# Designing a minibinder against V-type ATP synthase subunit F

The target is V-type ATP synthase subunit F from Oscillospiraceae.

Target sequence: MKYFLISDNTDTLAGMALVGVPGVVVHRPEEVEAALQKACGDPEIGIVLLTDKLSQSCRETVLRYKLGCSRPLLVTMPDRHSGDDAAGDIKRYISEAVGIRI

Starting binder sequence: NNLSKEERREQVSILVEAAVEVAEEAKKTGSPNAFRLLGSLLPAAKEELEESNDPVIIKMILRAFLEILSIFGNDDEKIVKKIEKKIKEAN

Folding the sequences together gives this model.
């Protein structure tokens, strides 16, 4: 299983490349559509990451692919960076997801 | 949602397997980019957990949460017991 990133910016593309996630930088909805179509045609791609800005600006396109395609899975990537306690942030997120307030 | 139950289970399986794998890398390397990637996969898993009525999907996500907590530490005994209870209740 492989990832594919669709990013609105080069910093995200460069950072994800360091953890083995290839991708493209695009800015317009028609480019996002073309990138999604290309990713859907690649059976090795299991997860497509979209930056939050693109997922918001291309909401209808993103929803159509989420509802109509079982693979790849579309995941929104937040623009935020972790603070000083990245592992603690993960634990706290899981706690909140299962209904435990910390 | 036009996806069959089996198709959604496959999506969740891919997602939780990825999340666990990335959590292992984030722990091993400390990479901010690995943590950012994990921080993208967990909200997707939470959304599936909140939206699903399928016990198989619920259990997959909750078991993955347990594994990720184990990767990052063992001081979350209350959280672990809450998740284990939710797994039992998801039938």
């Amino acid at each position: 299983m492989k990832y594919f990133l669709i990013s609105d910016n080069t910093d995200t593309l460069a950072g994800m490349a360091l953890v083995g996630v290839p991708g493209v930088v695009v800015h317009r909805p028609e480019e996002v559509e073309a990138a999604l179509q290309k990713a859907c045609g690649d059976p090795e791609i299991g997860i497509v990451l979209l930056t939050d800005k693109l997922s918001q600006s291309c909401r209808e396109t993103v929803l159509r692919y989420k509802l109509g395609c079982s693979r790849p899975l579309l995941v929104t990537m937040p623009d935020r960076h972790s603070g000083d306690d990245a592992a603690g942030d993960i634990k706290r997120y899981i706690s909140e997801a299962v209904g435990i307030r910390i | 949602n036009n996806l069959s139950k089996e198709e959604r289970r496959e999506q969740v399986s891919i997602l939780v397997e990825a999340a666990v794998e990335v959590a292992e890398e984030a722990k091993k390397t400390g990479s901010p980019n690995a943590f950012r990637l994990l921080g993208s996969l967990l909200p997707a898993a939470k959304e599936e957990l909140e939206e699903s009525n399928d016990p198989v999907i619920i259990k997959m996500i909750l078991r993955a949460f347990l594994e990720i907590l184990s990767i990052f530490g063992n001081d979350d005994e209350k959280i672990v017991k809450k998740i284990e209870k939710k797994i039992k209740e998801a039938n």

All structures and effects on binding here are computed estimates, and none has been tested experimentally.

## 1. Is a binder with Ala34→Met, Leu37→Tyr, Lys46→Ala and Leu69→Ala expected to keep, gain or lose binding?

It is likely to lose a great deal, so the starting design remains the reference. In helix 2, Met34 reaches target Val19 more fully, and Tyr37 adds target Met16 to leucine's contacts. However, Ala46 no longer reaches target Ala97, and Ala69 in helix 3 leaves target Lys91 and only grazes target Ile94. Uncovering this largely nonpolar target helix may outweigh the gains.

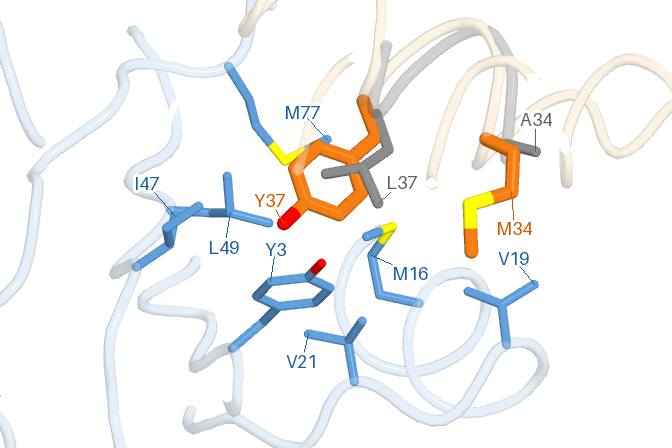
Leu37→Tyr and Ala34→Met near target Tyr3, Met16, Val19 and Leu49, with old side chains gray, new ones orange and target residues blue. Throughout, dashed lines are the polar contacts of just the one model drawn; the discussion ignores those that don't recur across predictions.

## 2. Would Gly39→Glu and Leu42→His hurt how the binder sticks to the target?

Yes, they are predicted to hurt, and neither is kept. Glu39 in helix 2 hydrogen-bonds to target Ser82, but brings its negative charge close to target Asp89. His42 touches target Ile90 and Tyr93 as leucine did, though with a more polar side chain. Charge repulsion and a poorer hydrophobic match are both plausible causes.

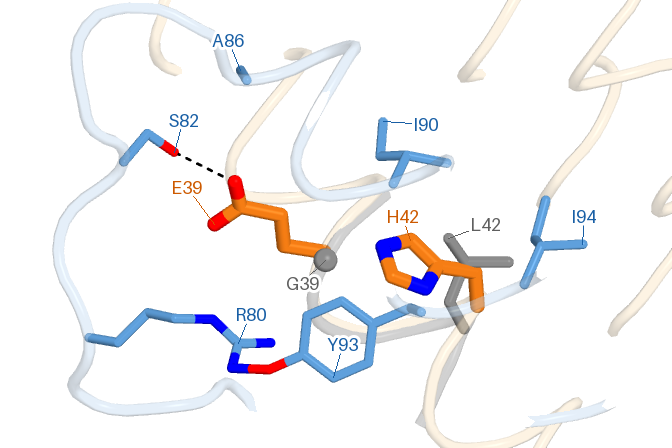
Gly39→Glu and Leu42→His beside target Ser82, Ile90 and Tyr93.

## 3. Is binding enhanced by Ala34→Thr and Leu38→His?

Yes, predicted binding is enhanced, and this variant becomes the reference. The two helix 2 positions do little to explain why: Thr34 skims target Val19 as alanine did, and His38 takes over leucine's contact with target Ile90.

The benefit may arise elsewhere. Binder Leu42 now reaches target Ile94, while in a binder loop Asn74 hydrogen-bonds to the backbone of target Ala87 and Asp76 forms a salt bridge with target Lys91.

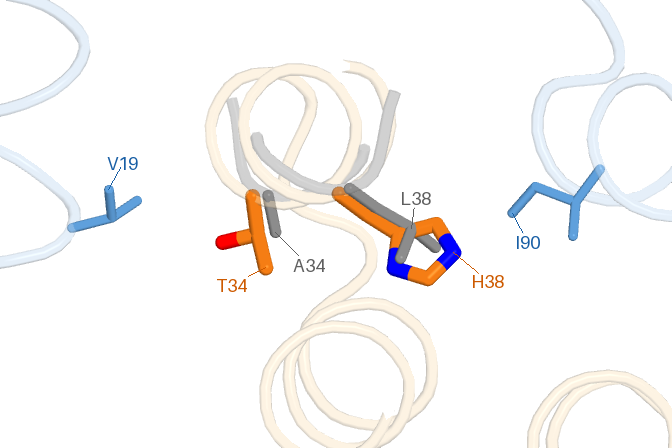
Leu38→His and Ala34→Thr with target Ile90 and Val19.

## 4. If we introduced Ala18→Ile, Val22→Ile, Asn33→Met and Phe35→Val, should we expect the binder to improve?

No, expect a steep decline, which leaves the reference unchanged. In helix 1, Ile18 fits more closely against target Tyr3 and Ile47, while Ile22 stays peripheral. In helix 2, Met33 cannot make asparagine's hydrogen bond to the backbone of target Gly15, and Val35 falls short of target Ile90, which the phenylalanine ring covered. These two losses may both contribute.

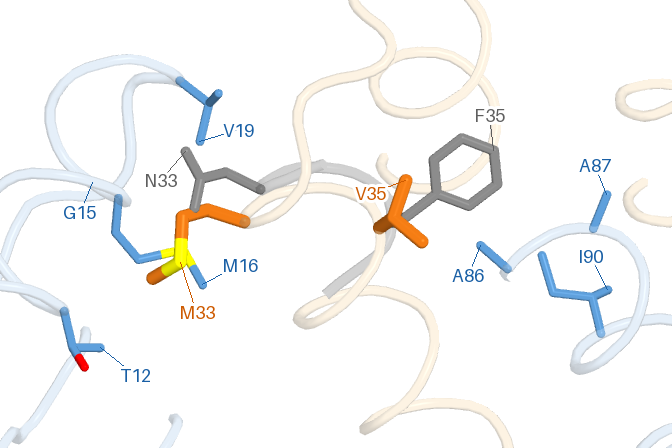
Asn33→Met and Phe35→Val near target Gly15, Met16, Ala86 and Ile90.

## 5. Does binding survive Arg36→Phe, Ser40→Trp, Leu49→Arg and Ile79→Ser intact?

No, it weakens sharply in the prediction, and the variant is dropped. In helix 2, Phe36 gives up arginine's hydrogen bond to target Thr12 and settles among target Tyr3, Met16 and Leu49. Bulky Trp40 crowds into the same region, while Arg49 bonds to the backbone of target Ala97. In helix 4, Ser79 loses isoleucine's contacts with target Ile94 and Ser95.

The binder also shifts on the target, suggesting that the new rings fit only by disturbing the existing interface.

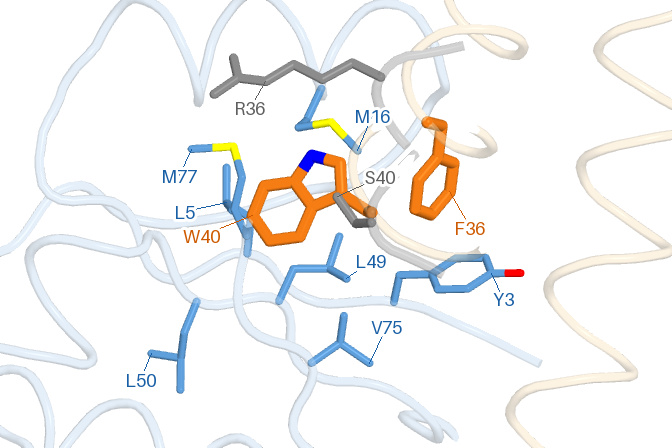
Ser40→Trp and Arg36→Phe among target Tyr3, Leu5, Met16, Leu49 and Met77.

## 6. Could Leu15→Glu, Val22→Leu, Glu50→Lys and Leu62→Phe cost the binder some of its grip?

Yes, the modeled grip loosens greatly, so the reference stands. Leu22 and Phe62 make fuller contact with target Tyr3 and Val98, respectively, and binder position 50 stays clear of the target. The likeliest liability is Glu15 in helix 1. It still lies against target Leu73, but puts a carboxylate where two leucines met, and shielding a charge from water is costly.

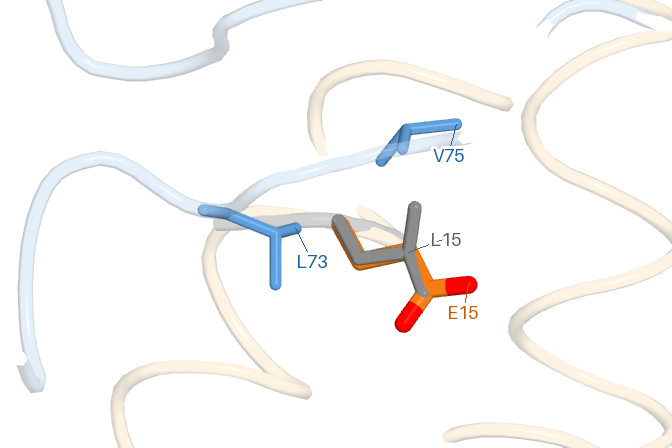
Leu15→Glu beside target Leu73 and Val75.

## 7. Is the variant with Arg36→Trp and Phe65→Tyr likely to keep, gain or lose binding?

A large loss is likely, and the pair is set aside. Trp36 leaves arginine's partners, target Thr12 and Met77, for target Tyr3, Met16 and Leu49. Binder Gln11 and Asn33 also lose hydrogen bonds to the backbone of target Ser70 and Gly15, respectively. Tyr65 in helix 3 keeps phenylalanine's contacts with target Ile94, Ala97 and Val98, so the disruption more plausibly comes from where the tryptophan settles.

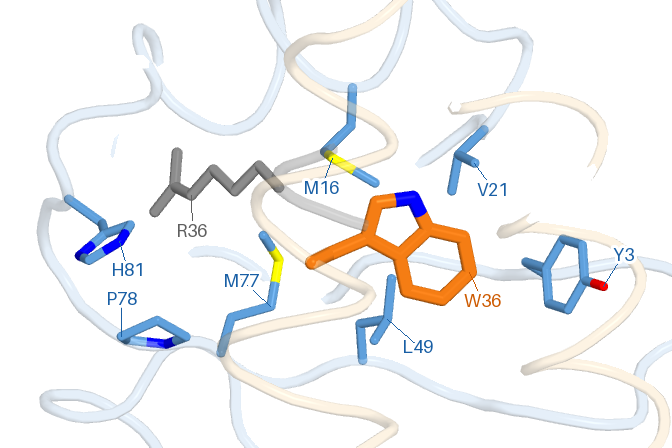
Arg36→Trp with target Tyr3, Met16, Leu49 and Met77.

## 8. Would Asn1→Leu, Glu10→Asp, Ala18→Val and Ser40→Gly hurt the binder's attachment?

Yes, they are predicted to hurt badly, and none is carried forward. Gly40 loses serine's contact with target Met77 and may destabilize helix 2, since glycine makes the backbone flexible. At the binder's N-terminus, Leu1 slips off target Leu67, and neighboring Asn2 loses its backbone hydrogen bond to that residue. Val18 meets target Tyr3, and Asp10 has no lasting contact. The damage could come from either weakened region.

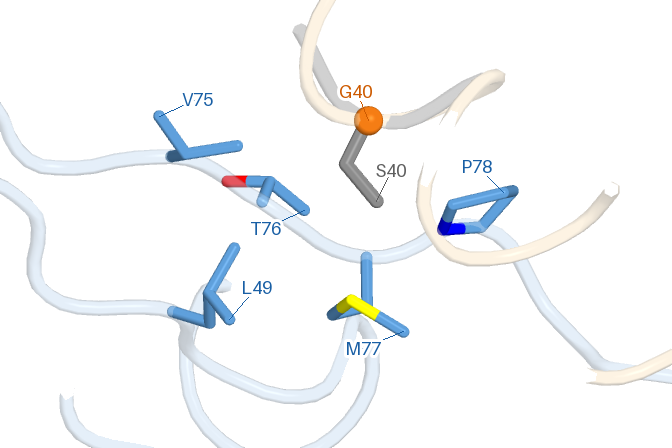
Ser40→Gly near target Val75, Thr76, Met77 and Pro78.

## 9. Do Arg36→Trp and Glu48→Phe enhance binding to the target?

No, computed binding is greatly diminished, and the reference holds. Phe48 in helix 2 gains a nonpolar contact with target Leu73. But Trp36 again turns toward target Tyr3, Met16 and Leu49, and binder Gln11 and Asn33 lose the same hydrogen bonds as in variant 7. Seeing this with a different companion replacement strengthens the suspicion that this ring placement unsettles the interface.

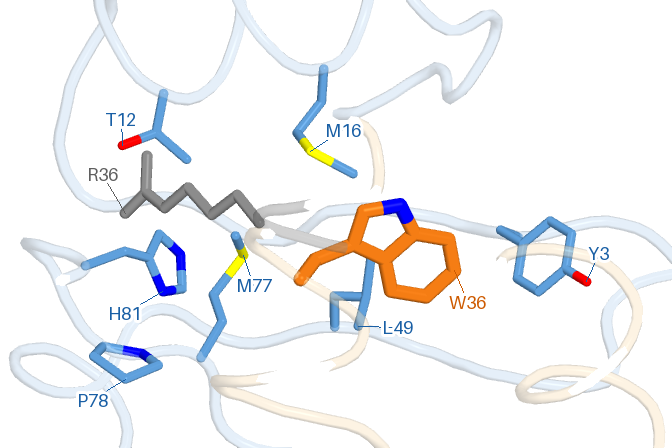
Arg36→Trp among target Tyr3, Thr12, Met16, Leu49 and Met77.

## 10. With Leu37→Thr, Lys46→Met, Leu49→Ile and Asp76→Glu, should we expect an improvement?

No, expect a large decline, so the variant is discarded. Met46 and Ile49 extend helix 2's contacts to Ile102 at the target's C-terminus. Meanwhile, the shorter, polar Thr37 loses leucine's hydrophobic fit against target Tyr3 and Leu49. Glu76 keeps aspartate's charge but not its salt bridge with target Lys91. New contacts at the target's tail apparently do not make up for these losses.

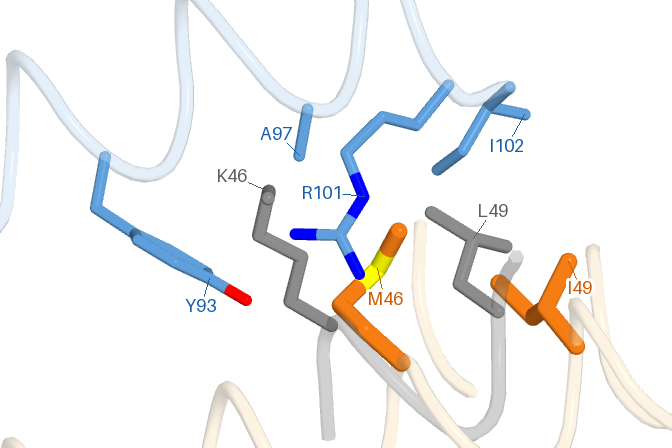
Lys46→Met and Leu49→Ile beside target Tyr93, Ala97, Arg101 and Ile102.

## 11. Does binding come through Gln11→Met, Asp76→Gly, Ile83→Glu and Lys86→Val intact?

No, it is predicted to weaken greatly, and the reference is retained. Met11 in helix 1 still touches target Leu73, but lacks the amide that bonded to the backbone of target Cys69 and Ser70. Gly76 removes the salt bridge with target Lys91. In helix 4, Glu83 sets a charge against nonpolar target Val98, which Val86 leaves for target Ile102. Each replacement gives up something, so the blame cannot be assigned to one.

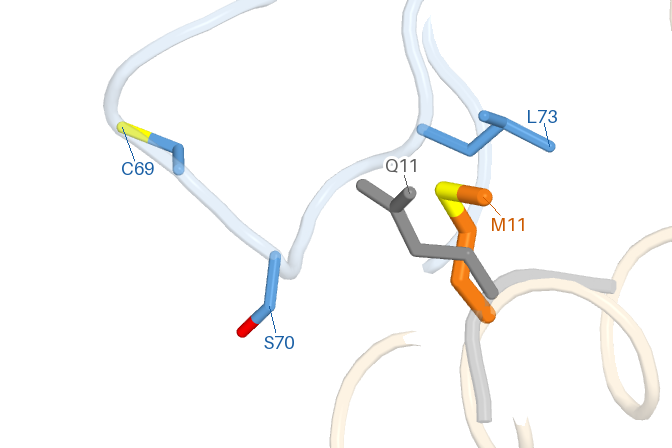
Gln11→Met with target Cys69, Ser70 and Leu73.

## 12. Could Arg36→Pro and Ser40→Asp loosen the binder's grip?

Yes, the predicted grip is far weaker, and the pair is rejected. The binder cannot be placed reliably on the target, so the new contacts are unknown. Previously, Arg36 bonded to target Thr12, and both residues touched target Met77. Proline may distort helix 2, and aspartate would bring a charge to a nonpolar contact, but both explanations rest on general chemistry.

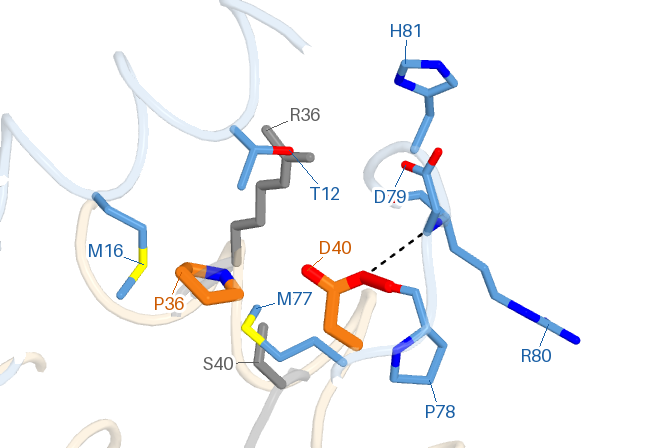
Arg36→Pro and Ser40→Asp with target Thr12, Met16, Met77 and Pro78.

## 13. Should a binder with Ala18→Ser, Phe35→Asn, Leu49→Gln and Phe65→Tyr keep, gain or lose binding?

It is likely to lose binding, so the reference stays. Ser18 touches target Tyr3, Gln49 hydrogen-bonds to the backbone of target Ala97, and Tyr65 keeps phenylalanine's partners. Asn35, like valine in variant 4, retains target Ala86 but loses target Ile90. Together, the two variants suggest that binder position 35 needs a large hydrophobic side chain, though neither tests it alone.

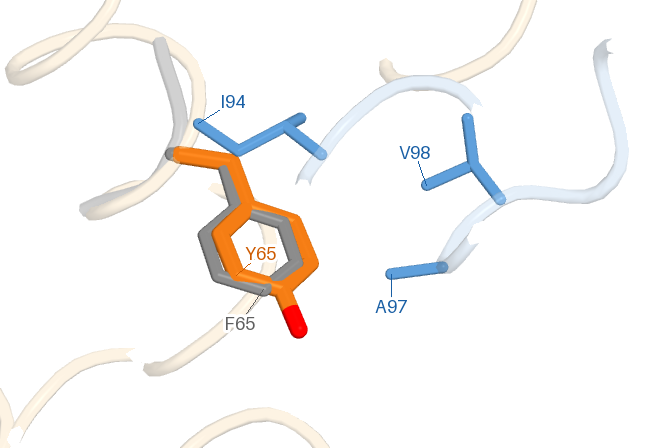
Phe65→Tyr against target Ile94, Ala97 and Val98.

## 14. Would Lys28→Arg and Arg36→Trp hurt how the binder holds the target?

Yes, they are predicted to hurt, though less than the earlier Trp36 variants, and they are not adopted. Position 28 in helix 1 has no lasting target contact either way. This time Trp36 stays near arginine's site, touching target Thr12, Met16, Met77 and Arg80 and bonding to the backbone of target Pro78. That placement may be less disruptive, but the hydrogen bonds from binder position 36 to target Thr12 and from binder Asn33 to target Gly15 still disappear.

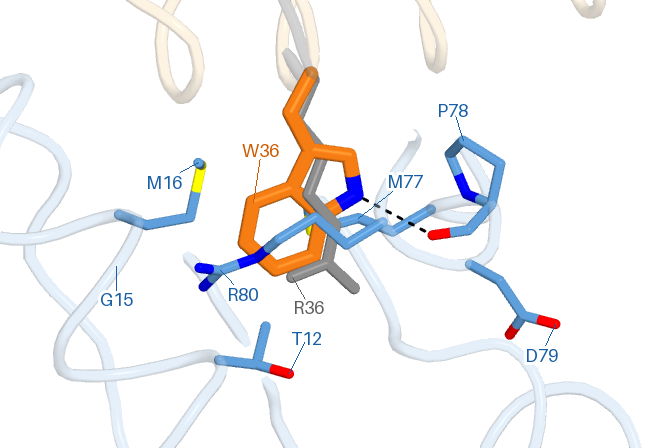
Arg36→Trp near target Thr12, Met16, Met77, Pro78 and Arg80.

## 15. Is binding enhanced in the variant with Glu7→Gly and Lys86→Ser?

No, predicted binding is diminished, and the reference is unchanged. Gly7 in helix 1 retains only a trace of glutamate's contact with target Ser70, and nearby binder Gln11 loses its hydrogen bond to that residue's backbone. Ser86 in helix 4 trades target Val98 for Ile102, as valine did in variant 11. The long original side chains probably help secure the edges of the interface.

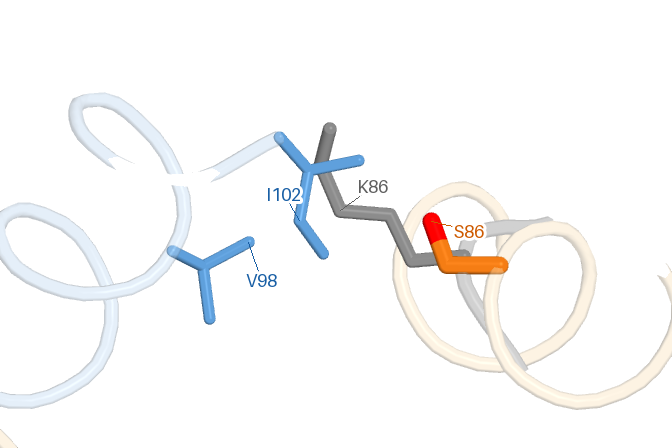
Lys86→Ser with target Val98 and Ile102.

## 16. If we introduced Pro43→Leu, Asn74→Met, Lys78→Arg and Lys82→Arg, should the binder improve?

Yes, improvement is expected, and this variant becomes the reference. Leu43 keeps proline's contact with target Tyr93, adds target Pro78 and should suit helix 2 better. In the loop, Met74 exchanges a hydrogen bond to target Ala87 for nonpolar contact with target Ile90, while still touching target Lys91.

In helix 4, Arg78 only brushes the target. Arg82, where lysine made little contact, hydrogen-bonds to the backbone of target Val98 and Gly99 and lies against target Ile100. These gains plausibly outweigh some lost helix 3 contacts, but no single replacement can be credited.

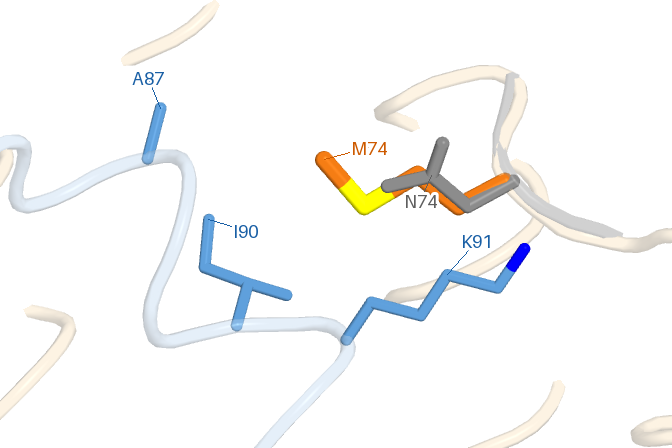
Asn74→Met beside target Ala87, Ile90 and Lys91.

## 17. Does binding survive Arg36→Trp and Ser40→Ala intact?

Yes, it is predicted to stay about the same, so the reference is kept. Trp36 sits as in variant 14, exchanging the hydrogen bond to target Thr12 for one to the backbone of target Pro78. Ala40 preserves the contact with target Met77 and adds target Pro78. Tryptophan thus appears tolerable in this orientation, though the alanine or the replacements inherited from variant 16 may be compensating.

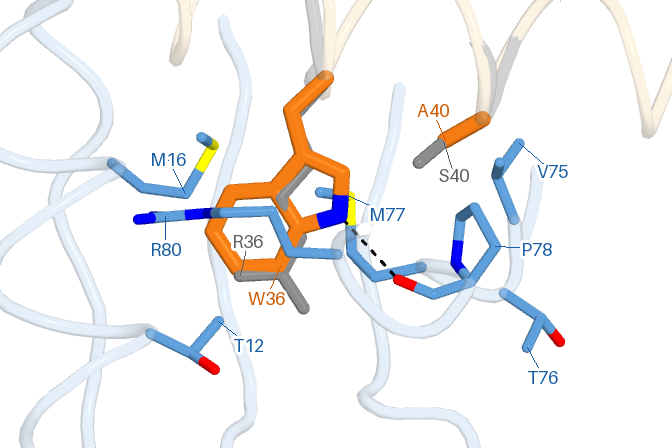
Arg36→Trp and Ser40→Ala with target Thr12, Met16, Met77, Pro78 and Arg80.

## What does this target want from a binder?

The best design overall is variant 16, which carries Ala34→Thr, Leu38→His, Pro43→Leu, Asn74→Met, Lys78→Arg and Lys82→Arg. It is predicted to bind better than the starting design, with a confidently modeled interface.

Final binder sequence: NNLSKEERREQVSILVEAAVEVAEEAKKTGSPNTFRLHGSLLLAAKEELEESNDPVIIKMILRAFLEILSIFGMDDERIVKRIEKKIKEAN

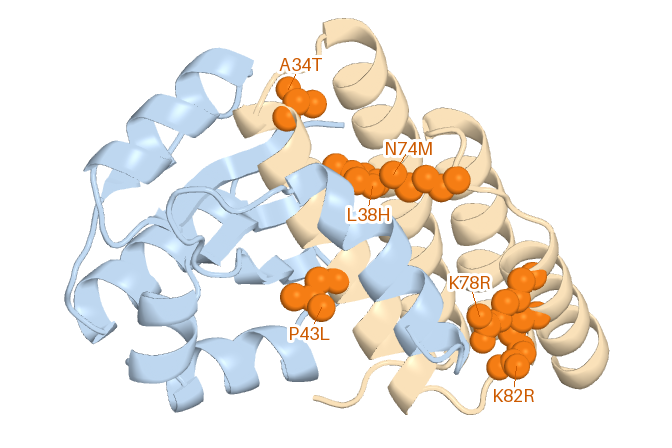
The final complex, with the target pale blue, the binder pale orange and side chains that differ from the start as orange spheres.

The predictions favor hydrophobic cover on two target surfaces, although replacements were always tested in groups. On the target's strands, binder Leu15 meets Leu73 and binder Leu37 meets Tyr3 and Leu49. Along the target helix from Ala86 to Val98, the cover comes from binder Phe35, Leu42, Leu43, Phe65, Leu69, Met74, Ile79 and Ile83.

They also favor well-placed polar anchors. Binder Gln11, Asn33 and Arg82 bond to the target's backbone, binder Arg36 bonds to target Thr12, and binder Lys46 and Asp76 pair with target Glu96 and Lys91, respectively. Binder position 40, against target Met77, seems to suit a small side chain such as serine or alanine.

The predictions argue against trimming the hydrophobic cover, setting acidic side chains against nonpolar patches or near target Asp89, and placing glycine or proline at helical contact positions. Large rings at binder position 36 fare especially poorly when they turn toward target Tyr3 and Leu49, where their added contacts come with the loss of existing ones.